The target is a bacterial D-glycero-beta-D-manno-heptose 1-phosphate adenylyltransferase.

Target sequence: MINTQSKIFENLPPALEVIHQWQAAGDKIVFTNGCFDILHLGHVDHLEKARHLGNKLVLGLNTDSSICRLKGPERPLQDEMSRARVMASLLFVDMVILFSEDTPYELIAAIKPDILVKGDDYAIENIVGHDIVQKNGGIVKTITLVQGYSTTRIIEKIKKQIKS

Starting minibinder sequence: GPSPANRGEIAILEVERADIKAKMQTIVDELEKYIDSDDDDYKDYLKMKGLGYIAEVQVVNAKIAALQ

Computed backbone of the complex, before any changes:
């Protein structure tokens, strides 16, 4: 029976038990994180590509309180359990872990994933947890977004239209 | 050149275009503010809104061209 709720963990210890079982079985753990408040095709494509880098994809999902601190009181647009349930429904997401810290650093330190993934707008040295993952022999990767537009490229495109 | 009626319609369209370009400038300002942020969802939202405004300006430009 499919049970998307069983992929969702609000607390780290039970999630780590599952992750440790996967690691003991030889599974390569891929980790990425985000708010996923405004889901679109680019997110779906990115996560599917991330999943293909290993055997299990673990998604760190910001709580409502952490988003409010990071992005202001009008965010998030969707509550954390709704966001978690939507993300858990994706075929290529094996686990969703809620975290309330301002960064996923402590979560990454606890999980010690084999592969840490972010979008290609980030330099590797600016990805939270890169040091832990590389020190433990893991890999830090960036993945190109489906639309292929960097923030700088979009700014340039808009500015050209304003001037025309 | 355009007829008196067409000049009136062009003037209305030029106001519409200016309003869209003001919204585009707001998107640019916000994207520049968040350029180093890790709020990818918000940045992607802003990018999609900006591309939408570009499409709107192109429609208005085509309407103006058709009245010339």

All structures and binding effects described here are computed, not measured.

## Variant 1: Leu51 to arginine

With p.Leu51Arg, the binder's predicted association with the target deteriorates sharply. In the starting design, our first parent, Leu51 on helix 2 rests against target Ile154 and Lys157. The arginine variant has no reliable pose, but a likely problem is that it trades hydrophobic packing for a positive charge beside a lysine.

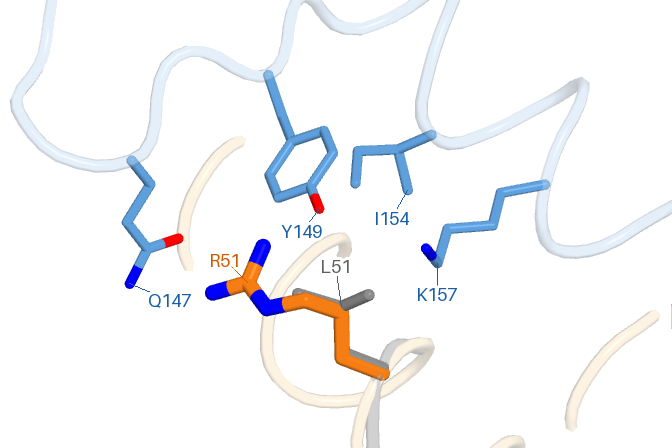
The p.Leu51Arg variant laid onto the parent's pose, with the old side chain gray, the new one orange, and target Gln147, Tyr149, Ile154 and Lys157 blue. Here and below, any dashes link polar atoms that lie close in one sampled model; the text follows the consensus of the predictions, so the two can differ.

## Variant 2: Lys47 to serine

The swap p.Lys47Ser is predicted to impair binding. Binder Lys47, on helix 2, hydrogen-bonds to the backbone of target Tyr149 and lies along Thr151 and Ile154. The variant cannot be placed with confidence, though serine is presumably too short to do either job. Lysine stays.

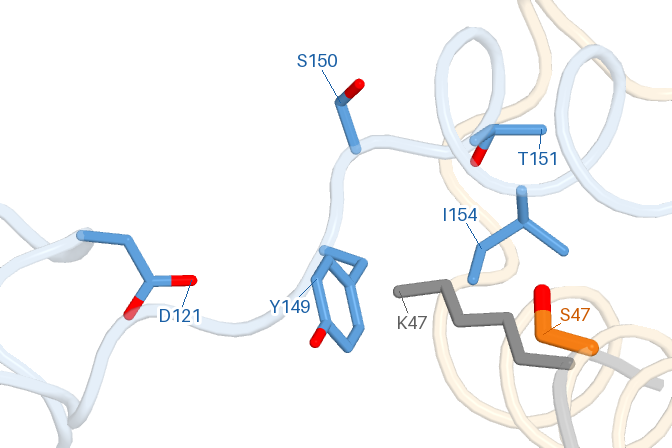
The p.Lys47Ser swap beside target Tyr149, Thr151 and Ile154.

## Variant 3: Met48 to glutamine

When introduced into this binder, p.Met48Gln has little effect on modelled binding. Met48, on helix 2, only grazes target His40, whereas glutamine settles against both His40 and Ile38. The added contact brings no clear benefit, so the parent is unchanged.

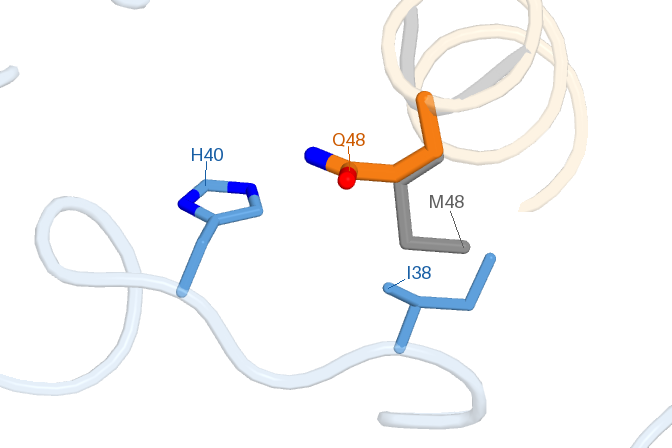
The p.Met48Gln swap near target Ile38 and His40, with the parent laid onto the new pose.

## Variant 4: Leu31 to phenylalanine

With p.Leu31Phe, the computed association weakens. Leu31 reaches from binder helix 1 to Thr151 and Ile155 on a target helix. An aromatic ring may be too bulky between the helices, although there is no dependable pose to check this against. Leucine is kept.

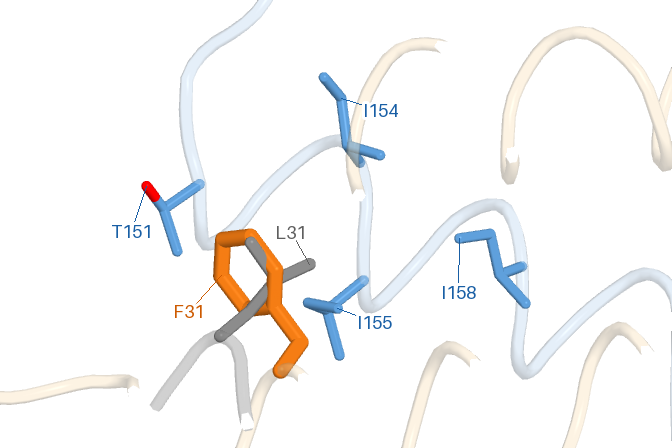
The p.Leu31Phe swap facing target Thr151, Ile154, Ile155 and Ile158.

## Variant 5: Gln58 to asparagine

The swap p.Gln58Asn probably makes no difference to predicted binding. On binder helix 2, Gln58 scarcely reaches target Gln161. Asparagine hydrogen-bonds to that residue, and binder Val57 now touches it too. A bond at the rim may gain little over bonding to water, and the swap is not adopted.

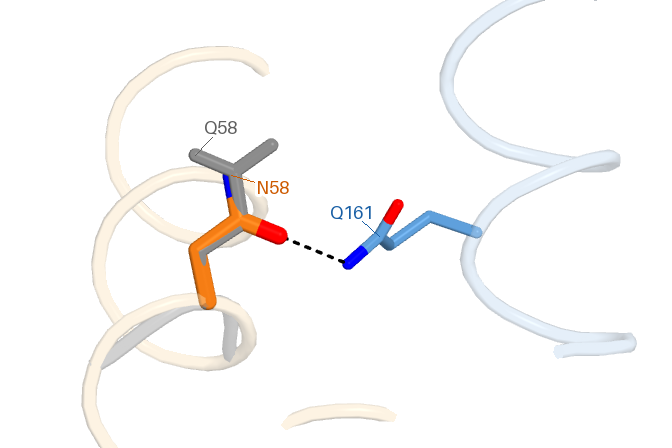
The p.Gln58Asn swap by target Gln161, with the parent laid onto the new pose.

## Variant 6: Lys43 to serine

Introduced into helix 2, p.Lys43Ser impairs predicted binding. Binder Lys43 makes only glancing contact with target Thr151, and the variant's pose is uncertain, so the contacts do not explain the loss. The parent stands.

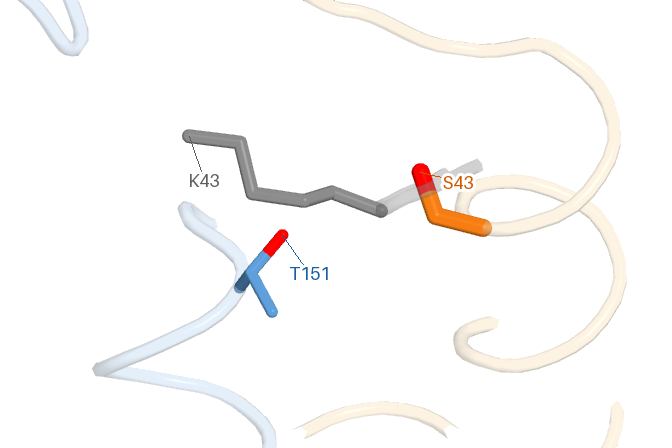
The p.Lys43Ser swap next to target Thr151.

## Variant 7: Met48 to leucine

With p.Met48Leu, the modelled association seems to hold. Leucine leans on target His40, which methionine only brushes. In this setting the two hydrophobic side chains look interchangeable, and the parent keeps methionine.

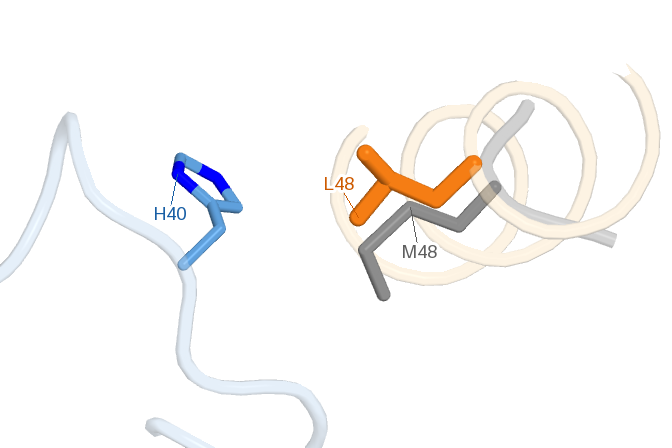
The p.Met48Leu swap next to target His40.

## Variant 8: Asp41 to methionine

The swap p.Asp41Met is predicted to improve binding. Asp41, near the start of binder helix 2, hydrogen-bonds to target His43 and the backbone of Phe36 and Asp37. Methionine instead nestles among target Phe36, His43 and His46, whose rings plausibly suit a flexible, nonpolar chain.

The surroundings rearrange as well. Binder Asp38 takes over the salt bridge to target Lys71 from binder Asp39, which turns to target His43. Binder Asp44 and Tyr45 lose their packing against target His40 and Ile38, respectively. This variant becomes the parent.

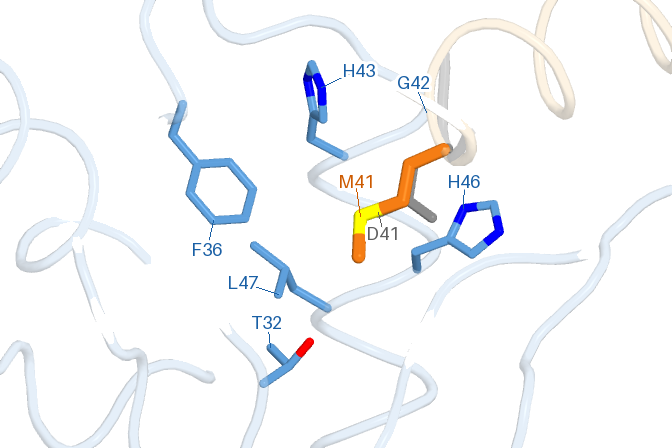
The p.Asp41Met swap among target Phe36, His43, His46 and Leu47, with the old binder laid onto the new pose.

## Variant 9: Asp39 to tyrosine

When introduced into the binder's loop, p.Asp39Tyr weakens computed binding. Asp39 touches and hydrogen-bonds to target His43, while tyrosine lies against target Lys71 and bonds to Arg75. Binder Asp44 also loses its packing with target His46 and its bond to the Leu145 backbone. The new contacts, including one from binder Ile35 to target Thr151, apparently do not compensate, and aspartate stays.

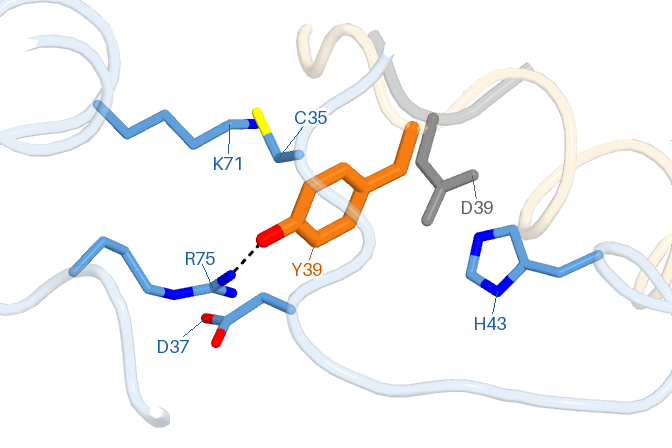
The p.Asp39Tyr swap with target His43, Lys71 and Arg75.

## Variant 10: Asp44 to asparagine

With p.Asp44Asn, the predicted association deteriorates. Asp44, on binder helix 2, contacts target His46, Asp120, Thr144 and Leu145 and hydrogen-bonds to the backbone of Leu145 and Val146. Asparagine removes the like-charge pairing with target Asp120 but retains only the packing against Leu145. The carboxylate's bonds seem worth more than the repulsion costs, so it remains.

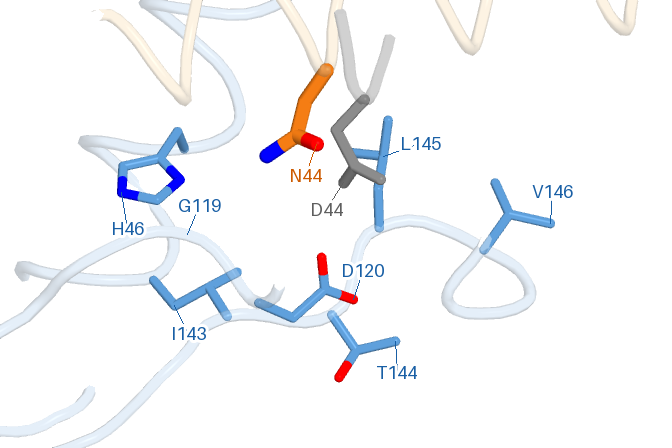
The p.Asp44Asn swap amid target His46, Asp120, Thr144, Leu145 and Val146.

## Variant 11: Asp40 to tyrosine

The swap p.Asp40Tyr is expected to improve binding greatly. At the start of binder helix 2, Asp40 sits against target Gly119 and Tyr122, close to the negative Asp120. Tyrosine packs against target His46, Lys118 and Gly119 and hydrogen-bonds to Thr32, while binder Met41 gains contact with target Leu47. Filling this pocket and relieving the repulsion may both contribute. This is the new parent.

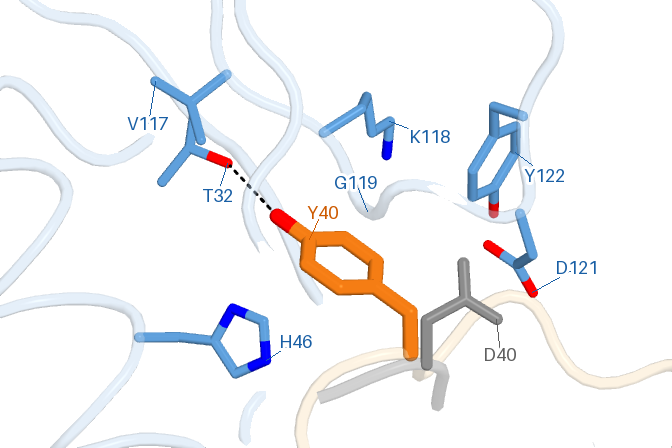
The p.Asp40Tyr swap with target Thr32, His46, Lys118, Gly119 and Tyr122.

## Variant 12: Met41 to glutamate

Introduced into this parent, p.Met41Glu severely impairs modelled binding. Methionine is enclosed by target Phe36, His43, His46 and Leu47. Glutamate instead bonds to the backbone of target Phe36 and Asp37 and forms a salt bridge with Arg75, but sits near the like charge of Asp37. The pose shifts, and binder Tyr40 leaves target His46 and Lys118. Polar contacts seem a poor exchange for that packing, and methionine is retained.

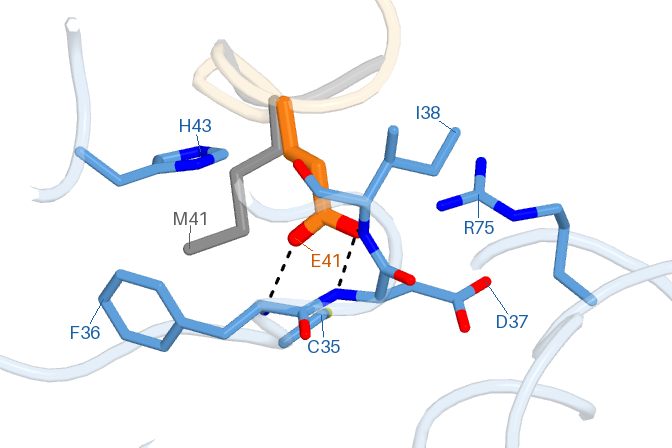
The p.Met41Glu swap near target Phe36, Asp37 and Arg75, with the parent laid onto the new pose.

## Variant 13: Leu31 to valine

With p.Leu31Val, the computed association declines. Valine still touches target Ile155 but no longer reaches Thr151, and binder Glu32 loses its own packing against Ile155. The shorter, beta-branched side chain probably spans the gap less well, and it is also less at home in a helix. Leucine stays.

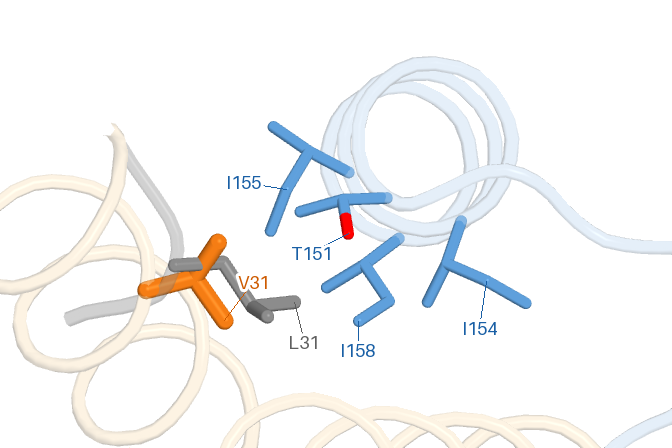
The p.Leu31Val swap opposite target Thr151 and Ile155.

## Variant 14: Leu31 to methionine

The swap p.Leu31Met makes no clear difference to predicted binding. Methionine keeps target Thr151 and Ile155 and adds Ile154. Elsewhere, binder Val57 gains packing while Val28, Glu32 and Leu51 each lose some. Taken with phenylalanine and valine, this suggests the site needs reach without aromatic bulk. The parent is unchanged.

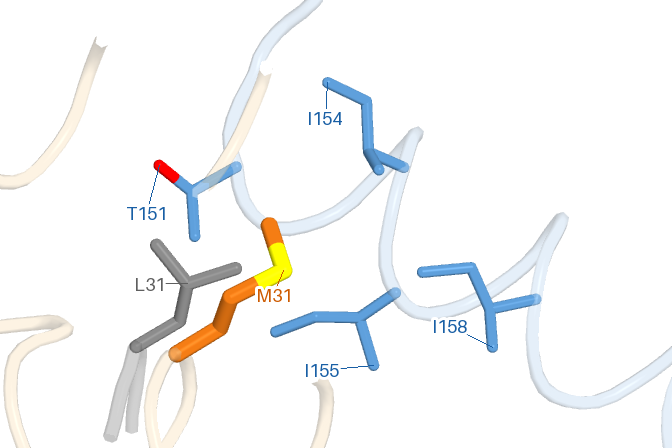
The p.Leu31Met swap opposite target Thr151, Ile154 and Ile155.

## Variant 15: Ile54 to lysine

When introduced into helix 2, p.Ile54Lys greatly weakens predicted binding. Binder Ile54 lies against target Lys157, Ile158 and Gln161. No trustworthy pose emerges for the variant, but as at binder position 51, replacing a hydrophobic group with a positive charge near target Lys157 is a plausible cause. Isoleucine is kept.

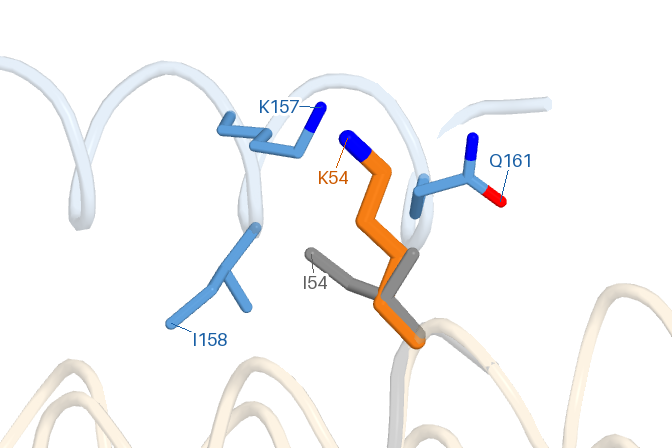
The p.Ile54Lys variant laid onto the parent's pose, beside target Lys157, Ile158 and Gln161.

## Variant 16: Met48 to leucine in the current parent

With p.Met48Leu, the modelled association improves. Binder Met48 now rests on target Leu145 and Val146, and leucine keeps the same partners, so the contacts alone do not explain the gain. Its branched shape may fit this aliphatic patch better. The same swap was neutral when the position faced target His40, which shows why a swap can merit retesting after an interface rearranges. This variant becomes the parent.

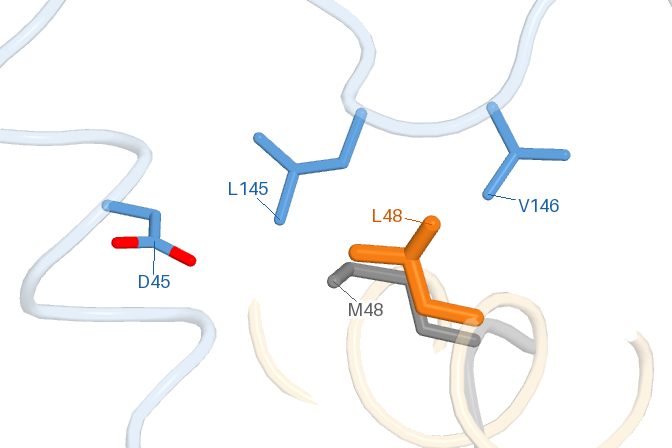
The p.Met48Leu swap with target Asp45, Leu145 and Val146.

## Variant 17: Tyr40 to phenylalanine

The swap p.Tyr40Phe is predicted to impair binding severely. The ring still meets target His46, Lys118 and Gly119, but contact with Tyr122 is lost. Only the hydroxyl has been removed, so it appears important. Its earlier bond to target Thr32 is absent from this parent's model, however, which leaves the reason uncertain. Tyrosine stays.

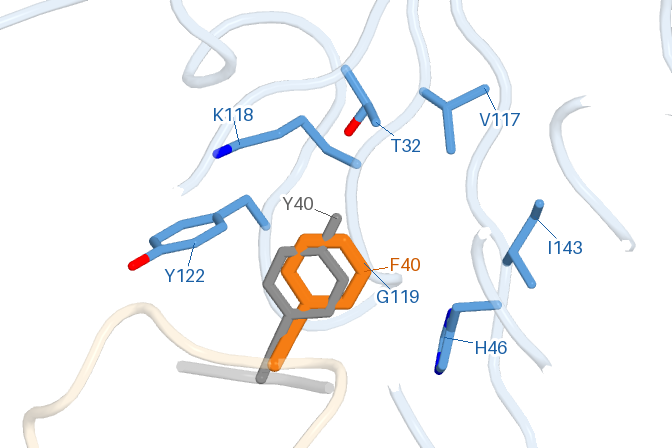
The p.Tyr40Phe swap among target Thr32, His46, Lys118, Gly119 and Tyr122.

## Variant 18: Met41 to phenylalanine

Placed in this binder, p.Met41Phe sharply reduces computed binding. Like methionine, phenylalanine touches target Phe36, His43, His46 and Leu47, but its rigid ring may displace its neighbours. Binder Asp38 loses the salt bridge to target Lys71, and binder Tyr40 parts from target Tyr122. New hydrogen bonds from binder Tyr34 and Tyr40 to target Arg75 and Thr32, respectively, do not rescue the variant, and it is dropped.

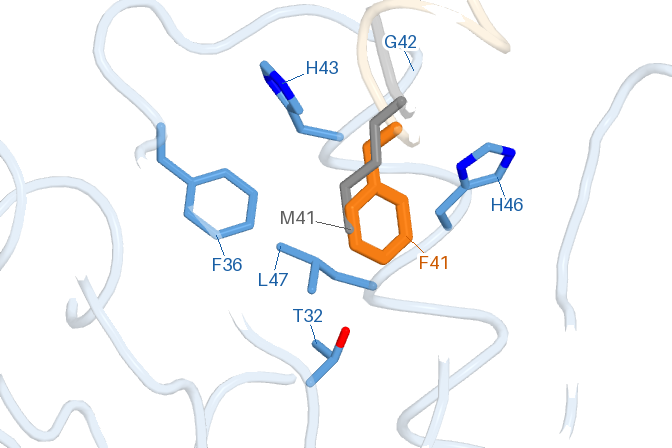
The p.Met41Phe swap among target Phe36, His43, His46 and Leu47.

## Variant 19: Tyr40 to arginine

With p.Tyr40Arg, the predicted association deteriorates steeply. Arginine forms a salt bridge with target Asp121 but gives up tyrosine's packing against His46, Lys118, Gly119 and Tyr122. Binder Met41 and Asp44 also lose hold of target Leu47 and His46, respectively. A complementary charge seems no substitute for filling the pocket, and the parent stands.

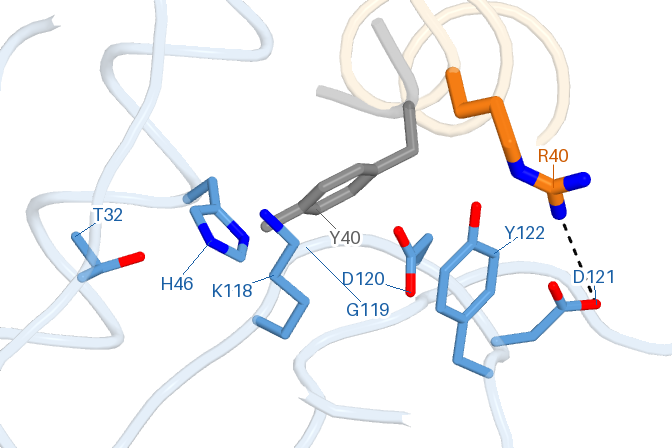
The p.Tyr40Arg swap with target His46, Lys118, Asp121 and Tyr122.

## The resulting design

The best design is variant 16, which carries p.Asp40Tyr, p.Asp41Met and p.Met48Leu. It is predicted to bind far better than the starting design, and its interface is modelled with confidence.

Final sequence: GPSPANRGEIAILEVERADIKAKMQTIVDELEKYIDSDDYMYKDYLKLKGLGYIAEVQVVNAKIAALQ

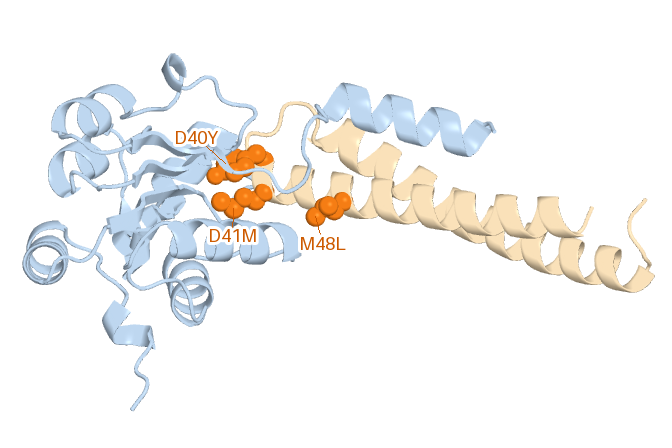
The final complex, with the target pale blue, the binder pale orange, and the side chains from p.Asp40Tyr, p.Asp41Met and p.Met48Leu as orange spheres.

## What this target wants from a binder

The predictions favor a binder anchored at the start of helix 2. Position 40 prefers tyrosine, hydroxyl included, against target His46, Lys118, Gly119 and Tyr122. Position 41 prefers flexible, nonpolar methionine among target Phe36, His43, His46 and Leu47. With both in place, leucine at 48 suits target Leu145 and Val146.

Around this anchor, the models favor keeping specific polar contacts: binder Asp39 with target His43, binder Asp44 with target His46, Thr144 and the Leu145 backbone, and binder Lys47 with the backbone of target Tyr149. Binder Lys43 is also worth keeping, for unclear reasons. Along the target helix from Thr151 to Ile162, they favor medium-sized hydrophobic side chains on the binder: leucine or methionine at 31, leucine at 51 and isoleucine at 54.

The predictions argue against positive charges at binder positions 51 and 54, phenylalanine or valine at 31, tyrosine at 39, asparagine at 44, and serine at 43 or 47. At 40 and 41, phenylalanine and every charged residue tried fare worse in the models, even when a new salt bridge forms.